# Fitting a nanobody to a DUF559 domain

A surface that sets charged side chains beside aliphatic and aromatic ones poses a double problem: a binder must cover the nonpolar groups while compensating any charge it strips of water. The target here, a DUF559 domain-containing protein from Caulobacteraceae, presents such a surface across helices and loops. All structures and binding changes described are computational predictions, not experimental observations.

Target: MITTRARAMRKAMTEPEVILWTRLRGRAEDRPTFRRQHPFGSIILDFYCPSVRLAIEVDGATHWDDEAQLRDAARDRWLAGQGVHTVRIPASRIYHDLDGVMDEILLQIENSKRGG

Starting nanobody: QVQLVESGGGLVQAGGSLRLSCAASGFTFSELSMHWYRQAPGKEREWVAAIEKGGGNTHYADSVKGRFTISRDNAKNTVYLQMNSLKPEDTAVYYCNVLVITRDGRLINYWGQGTQVTVSA

Backbone model:
């Protein structure tokens, strides 16, 4: 039974997410396929690679809110319990170091293949 | 023809303030995010701040957070950078930037000519 709650949690991408998606979308021989705004249980992942069970989450400008950080940590622990590794990327890095972000993501993909 | 024209730079003492402006033309201003970059003598150009098209989402480099504020006025096709508590290390040429994401997903940057900011000790 498809839950209405999972669908209701989807939202439009922010600009940093759109920028990162320009690098993650489509097929590339050197990496597996990502999906955007991917439902996973009751939450929606910014980006998800099913073949290596890797989630990419982009943190917005208000990352310093302590309650938001606690919710992020709880979400990451829950995902880890489901076998999903989360890479959390500050939005500022996407604006000033997109190549470095992509290098980190590619490394995480390789680590997941070896571990998995 | 995308054009970005920065103004408002100058010489100011440490602790002072300046407000930069960037007048934009040649594109639908209200539909695009705007950015500020800077380049100090002998250094690489670095990102300073971004404001998304809706105006509600702003982002700052750690070195300027709490001191600089980016804003926009869509009626005037202008983006601003309010710079407070200026330090000598803020000395740089400041550039306005717009990033265009094409239908096929390419990222194209357009740059202004820059405005000099000099902060004396």
């Amino acid at each position: 039974m498809i839950t209405t709650r999972a669908r209701a949690m989807r939202k439009a991408m922010t600009e940093p997410e759109v920028i990162l998606w320009t690098r993650l979308r489509g097929r590339a021989e050197d990496r597996p396929t990502f999906r955007r705004q991917h439902p996973f249980g009751s939450i929606i992942l910014d980006f998800y690679c099913p073949s290596v069970r890797l989630a990419i989450e982009v943190d917005g400008a208000t990352h310093w809110d302590d309650e938001a950080q606690l919710r992020d940590a709880a979400r990451d622990r829950w995902l880890a319990g489901q076998g999903v590794h989360t890479v959390r990327i500050p939005a500022s890095r996407i604006y000033h170091d997109l190549d470095g972000v992509m290098d980190e993501i590619l490394l995480q993909i390789e680590n997941s293949k070896r571990g998995g | 023809q995308v054009q970005l024209v920065e103004s408002g730079g100058g010489l100011v003492q440490a602790g002072g303030s300046l407000r930069l402006s960037c007048a934009a033309s040649g594109f639908t201003f209200s539909e695009l995010s705007m950015h500020w970059y800077r380049q100090a003598p002998g250094k690489e150009r670095e990102w300073v701040a971004a404001i998304e098209k809706g105006g509600g989402n702003t982002h700052y480099a750690d070195s300027v957070k709490g001191r600089f504020t980016i804003s926009r006025d869509n009626a005037k096709n202008t983006v601003y950078l309010q710079m407070n508590s200026l330090k000598p290390e803020d000395t740089a040429v400041y550039y306005c930037n717009v990033l265009v994401i094409t239908r096929d997903g390419r990222l194209i940057n357009y740059w202004g000519q820059g405005t000099q900011v000099t902060v004396s000790a």

Numbering runs sequentially along each chain, without an antibody scheme. Mutations are always in the nanobody, and each trial is compared with the baseline, the best design so far.

## Trial 1: I101P

I101, in CDR3, grazes target V18, I19 and T22. With proline there, the nanobody is predicted to bind worse. No reliable pose emerges, perhaps because proline restricts the loop's backbone.

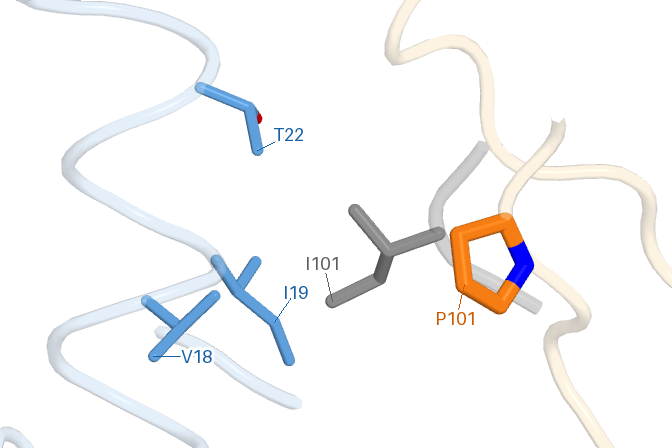
I101P overlaid on the baseline pose near target V18, I19 and T22, with the old side chain gray, the new orange and target residues blue. These views use one predicted model apiece and draw its polar contacts as dashes; the discussion ignores those that don't recur across predictions.

## Trial 2: L99Q/D104S

In CDR3, L99 rests against target I19, while D104 has no lasting contact. Predicted affinity is lower for the pair, and the pose is uncertain. A polar amide may suit I19 poorly, but either mutation could be responsible.

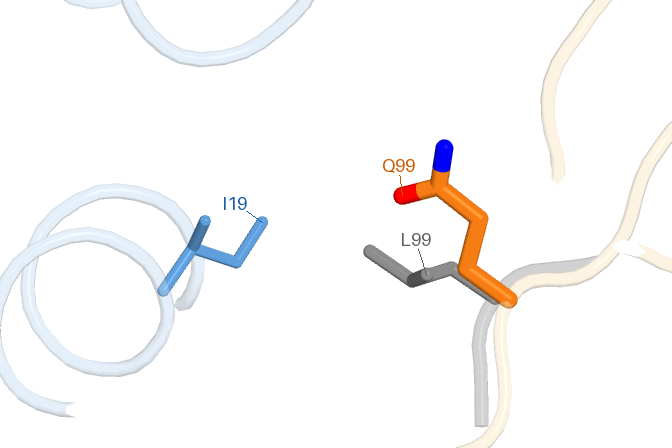
L99Q overlaid on the baseline pose beside target I19.

## Trial 3: D104G

The same noncontacting aspartate now becomes glycine. This is expected to reduce affinity, and it leaves the pose unresolved. Contacts offer no explanation, though D104 might help shape the loop.

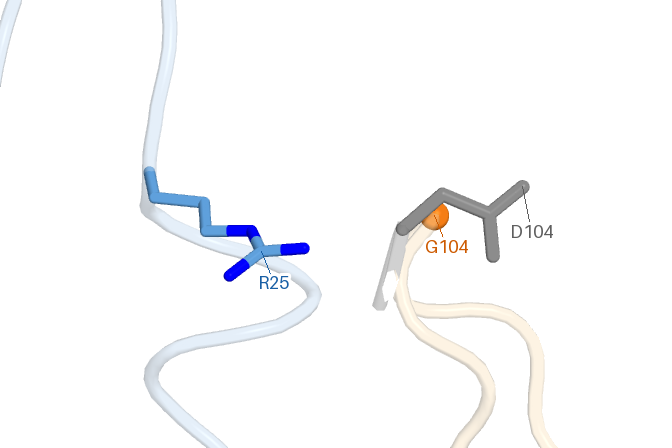
D104G overlaid on the baseline pose near target R25.

## Trial 4: S33K

S33, in CDR1, touches and hydrogen-bonds to target E15. The lysine variant is predicted to bind worse. It has no dependable pose, suggesting that a complementary charge cannot make up for a side chain too long for the space.

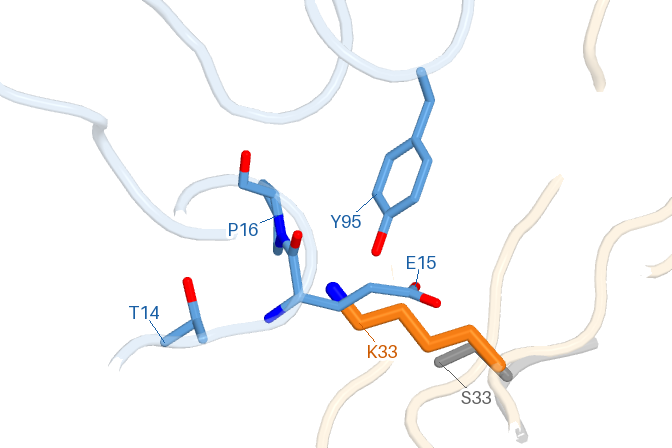
S33K overlaid on the baseline pose near target E15 and Y95.

## Trial 5: S33N

Asparagine replaces the serine bonded to target E15. Predicted affinity is higher, and S33N enters the baseline. N33 keeps the hydrogen bond and the packing, and the nanobody's H35 now bonds to E15 too. The amide may offer the carboxylate a better-placed donor.

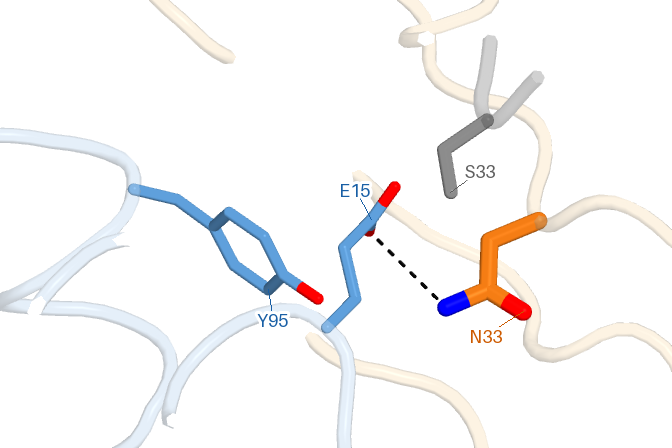
S33N beside target E15 and Y95.

## Trial 6: H35T/I101G

H35 bonds to target E15 and lies against Y95, while I101 now contacts target V18. Shrinking both is expected to reduce affinity greatly. No convincing pose remains. Both mutations remove contact surface, and their effects cannot be separated.

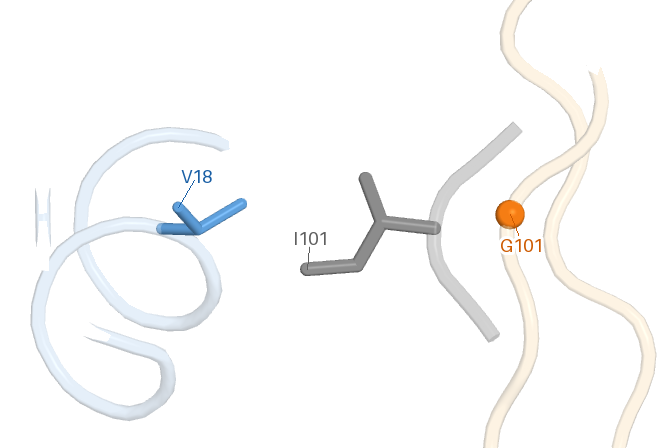
I101G overlaid on the baseline pose beside target V18.

## Trial 7: N33R

Arginine takes the place of N33, which hydrogen-bonds to target E15. The variant is predicted to bind far worse and cannot be placed with confidence. As with lysine, bulk probably outweighs charge attraction.

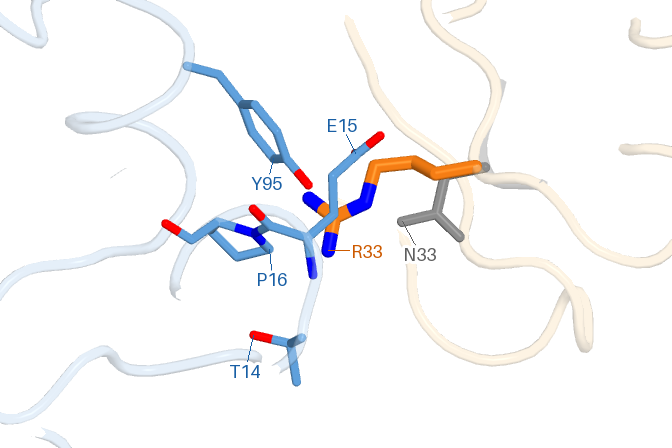
N33R overlaid on the baseline pose near target E15 and Y95.

## Trial 8: N33T

The amide facing target E15 gives way to a branched alcohol. Predicted affinity is lower. T33 bonds to both E15 and Y95 of the target, but H35 loses its bond to E15. The arrangement of donors may matter more than adding partners.

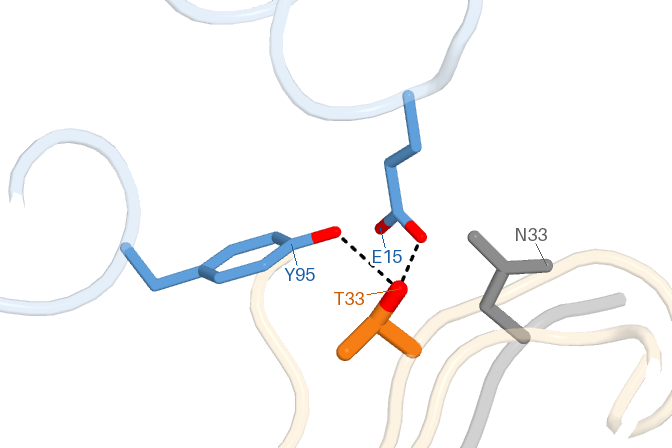
N33T beside target E15 and Y95.

## Trial 9: N57I

N57, in CDR2, makes no persistent contact with the target. Isoleucine is expected to enhance affinity, so N57I is carried forward. I57 makes no lasting contact either. The pose shifts, but direct interactions do not explain the gain.

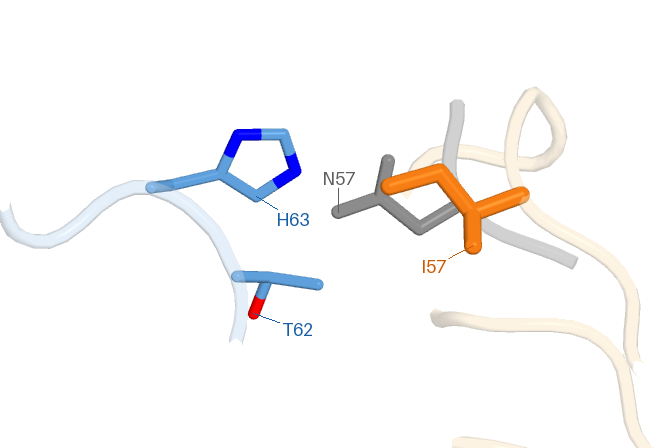
N57I near target T62 and H63.

## Trial 10: L99F

L99 now lies against both E15 and I19 of the target. With phenylalanine, predicted affinity is much lower. The pose becomes uncertain, plausibly because a broad, rigid ring cannot fit where leucine does.

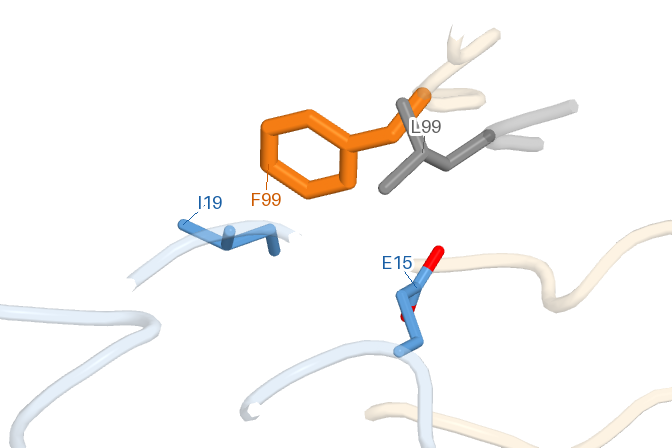
L99F beside target E15 and I19.

## Trial 11: N33F

An aromatic ring replaces the amide bonded to target E15. The nanobody is predicted to bind worse. In a shifted pose, F33 touches E15 without a hydrogen bond, probably covering the carboxylate without compensating it.

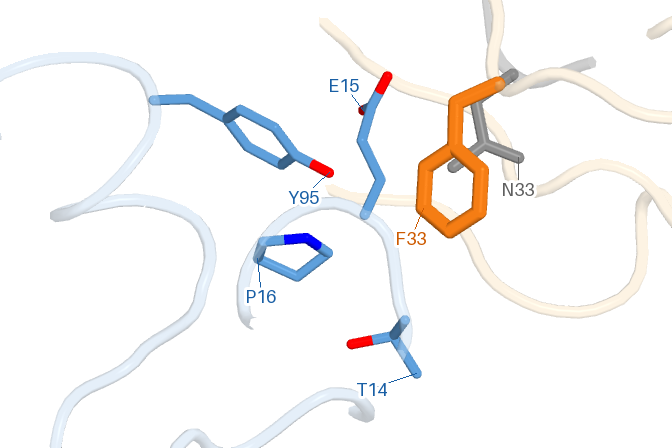
N33F near target E15, P16 and Y95.

## Trial 12: N33S/R103A

N33, a donor to target E15, reverts to serine, and R103, which has no stable contact, becomes alanine. Together they are expected to reduce affinity sharply. S33 still bonds to E15 and A103 brushes target R25, but the pose moves: L99 leaves E15, and L107 leaves target I19 and T22. That lost packing may contribute, although R103A is not tested alone.

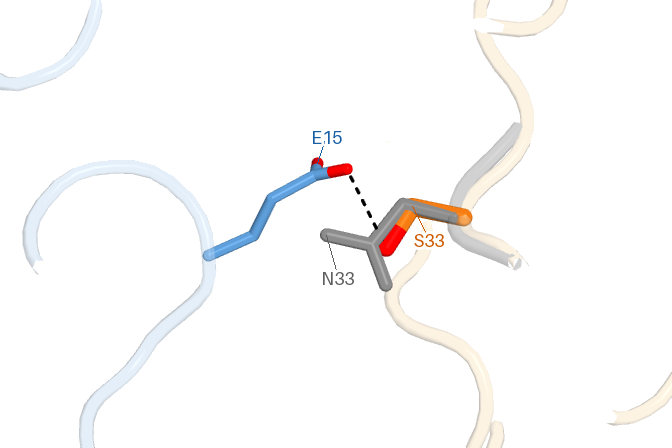
N33S beside target E15, with the old nanobody overlaid on the new pose.

## Trial 13: N33L

Leucine, similar in shape to asparagine, replaces the residue bonded to target E15. Predicted affinity is far lower, with no credible pose. Since leucine's side chain cannot donate a hydrogen bond, shape alone appears insufficient.

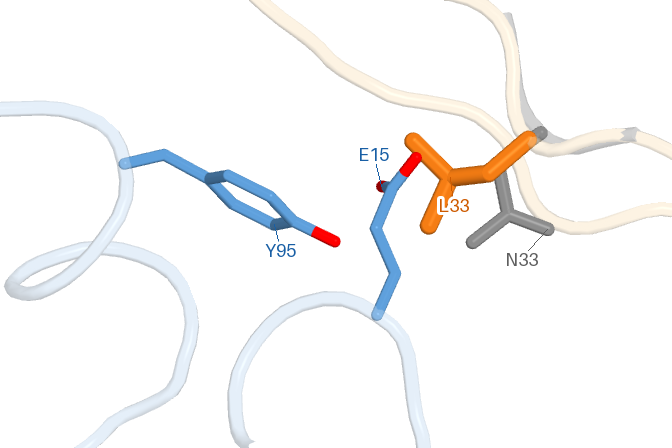
N33L overlaid on the baseline pose near target E15 and Y95.

## Trial 14: L99K/G105L

L99 contacts target E15 and I19, while G105 only skims target R25. The double mutant is predicted to bind better and becomes the baseline.

K99 preserves leucine's contacts, presumably through its hydrocarbon stem, with no salt bridge evident. L105 settles against target M13, V18, W21 and R36, and the backbones of D104 and L105 bond to R25. The nanobody's H59 gains a bond to the backbone of target G60, while L107 leaves T22. The broader CDR3 contact is a plausible cause, but neither mutation is isolated.

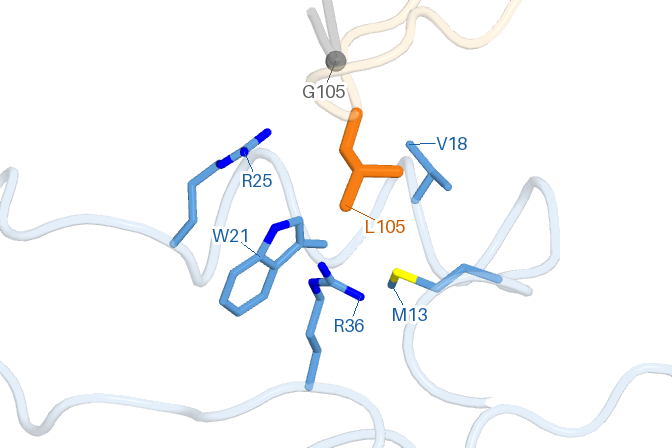
G105L among target M13, V18, W21, R25 and R36.

## Trial 15: R106E

R106 makes only glancing contact with target R25. Reversing its charge leaves predicted affinity about the same, and the baseline stands. E106 forms a salt bridge with R25, whose benefit may be offset by the cost of shedding water.

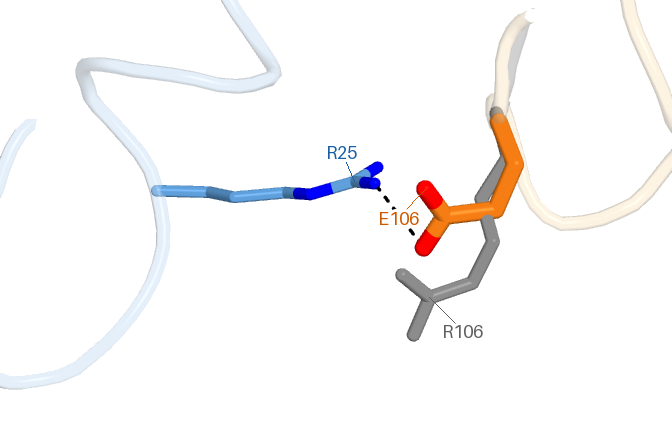
R106E beside target R25.

## Trial 16: H35F

H35 bonds to target E15 and presses against both it and Y95. The phenylalanine variant is predicted to bind much worse and lacks a trustworthy pose. Aromaticity without a donor seems inadequate here, and the larger ring may also crowd the site.

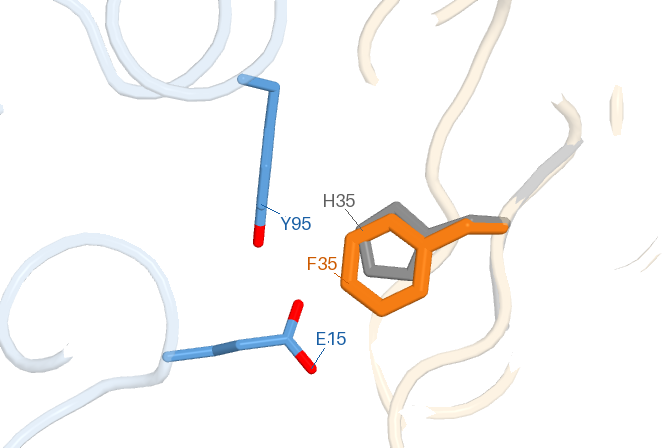
H35F overlaid on the baseline pose near target E15 and Y95.

## Trial 17: N33M/K99N

N33 bonds to target E15, and K99 lies along E15 and I19. Replacing both is expected to reduce affinity substantially. M33 touches target E15 and Y95 without hydrogen bonding, while N99 bonds to E15 but loses I19. Relocating the donor apparently fails to compensate, though each mutation's share is unknown.

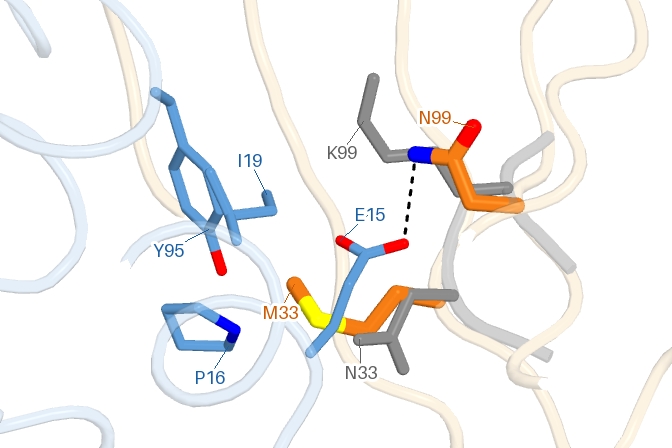
N33M/K99N near target E15, I19 and Y95.

## Trial 18: L105E/R106E

L105 contacts target M13, V18, W21 and R36, and R106 grazes target R25. With glutamate at both positions, predicted affinity is essentially unchanged, so neither is kept. E105 retains M13 and the backbone bond to R25, loses V18 and W21, and forms a salt bridge with R36. E106 again pairs with R25. Since R106E alone is neutral, charge pairing at 105 may roughly replace the lost packing.

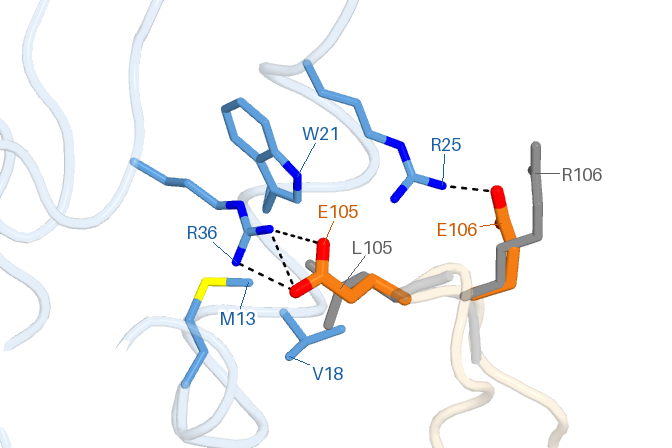
L105E/R106E near target M13, V18, W21, R25 and R36.

## The final design

The best design carries S33N/N57I/L99K/G105L. It is predicted to bind far better than the starting nanobody, with a confidently modelled interface.

Final nanobody: QVQLVESGGGLVQAGGSLRLSCAASGFTFSELNMHWYRQAPGKEREWVAAIEKGGGITHYADSVKGRFTISRDNAKNTVYLQMNSLKPEDTAVYYCNVKVITRDLRLINYWGQGTQVTVSA

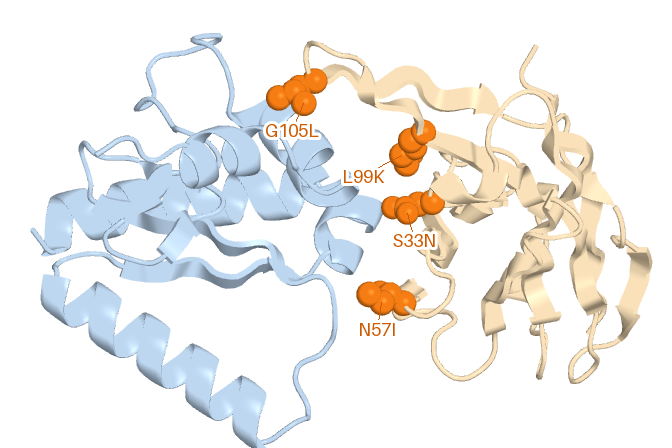
The final complex, with the target pale blue, the nanobody pale orange and mutated side chains as orange spheres.

## What this target wants from a binder

The predictions favor compact hydrogen-bond donors around target E15: asparagine at nanobody position 33 and histidine at 35. Long cations and nonpolar residues at 33 are disfavored, as is phenylalanine at 35. Next to them, the nanobody's H35, W47 and H59 cover target Y95, with W47 also reaching S92 and H96.

CDR3 supplies the other part of the modelled interface. Position 99 suits a flexible side chain with enough hydrocarbon to meet target I19, such as leucine or lysine, but not phenylalanine. I101 and L107 provide aliphatic contact with target V18, and the backbone at 104 and 105 engages target R25. Position 105 accepts leucine against the patch around target W21, or glutamate paired with target R36 when 106 is also glutamate.

The predictions argue against proline at 101 and glycine at 104, and show no net gain from a salt bridge at 106. They also favor isoleucine at 57, a reminder that residues without a steady contact can still influence computed affinity.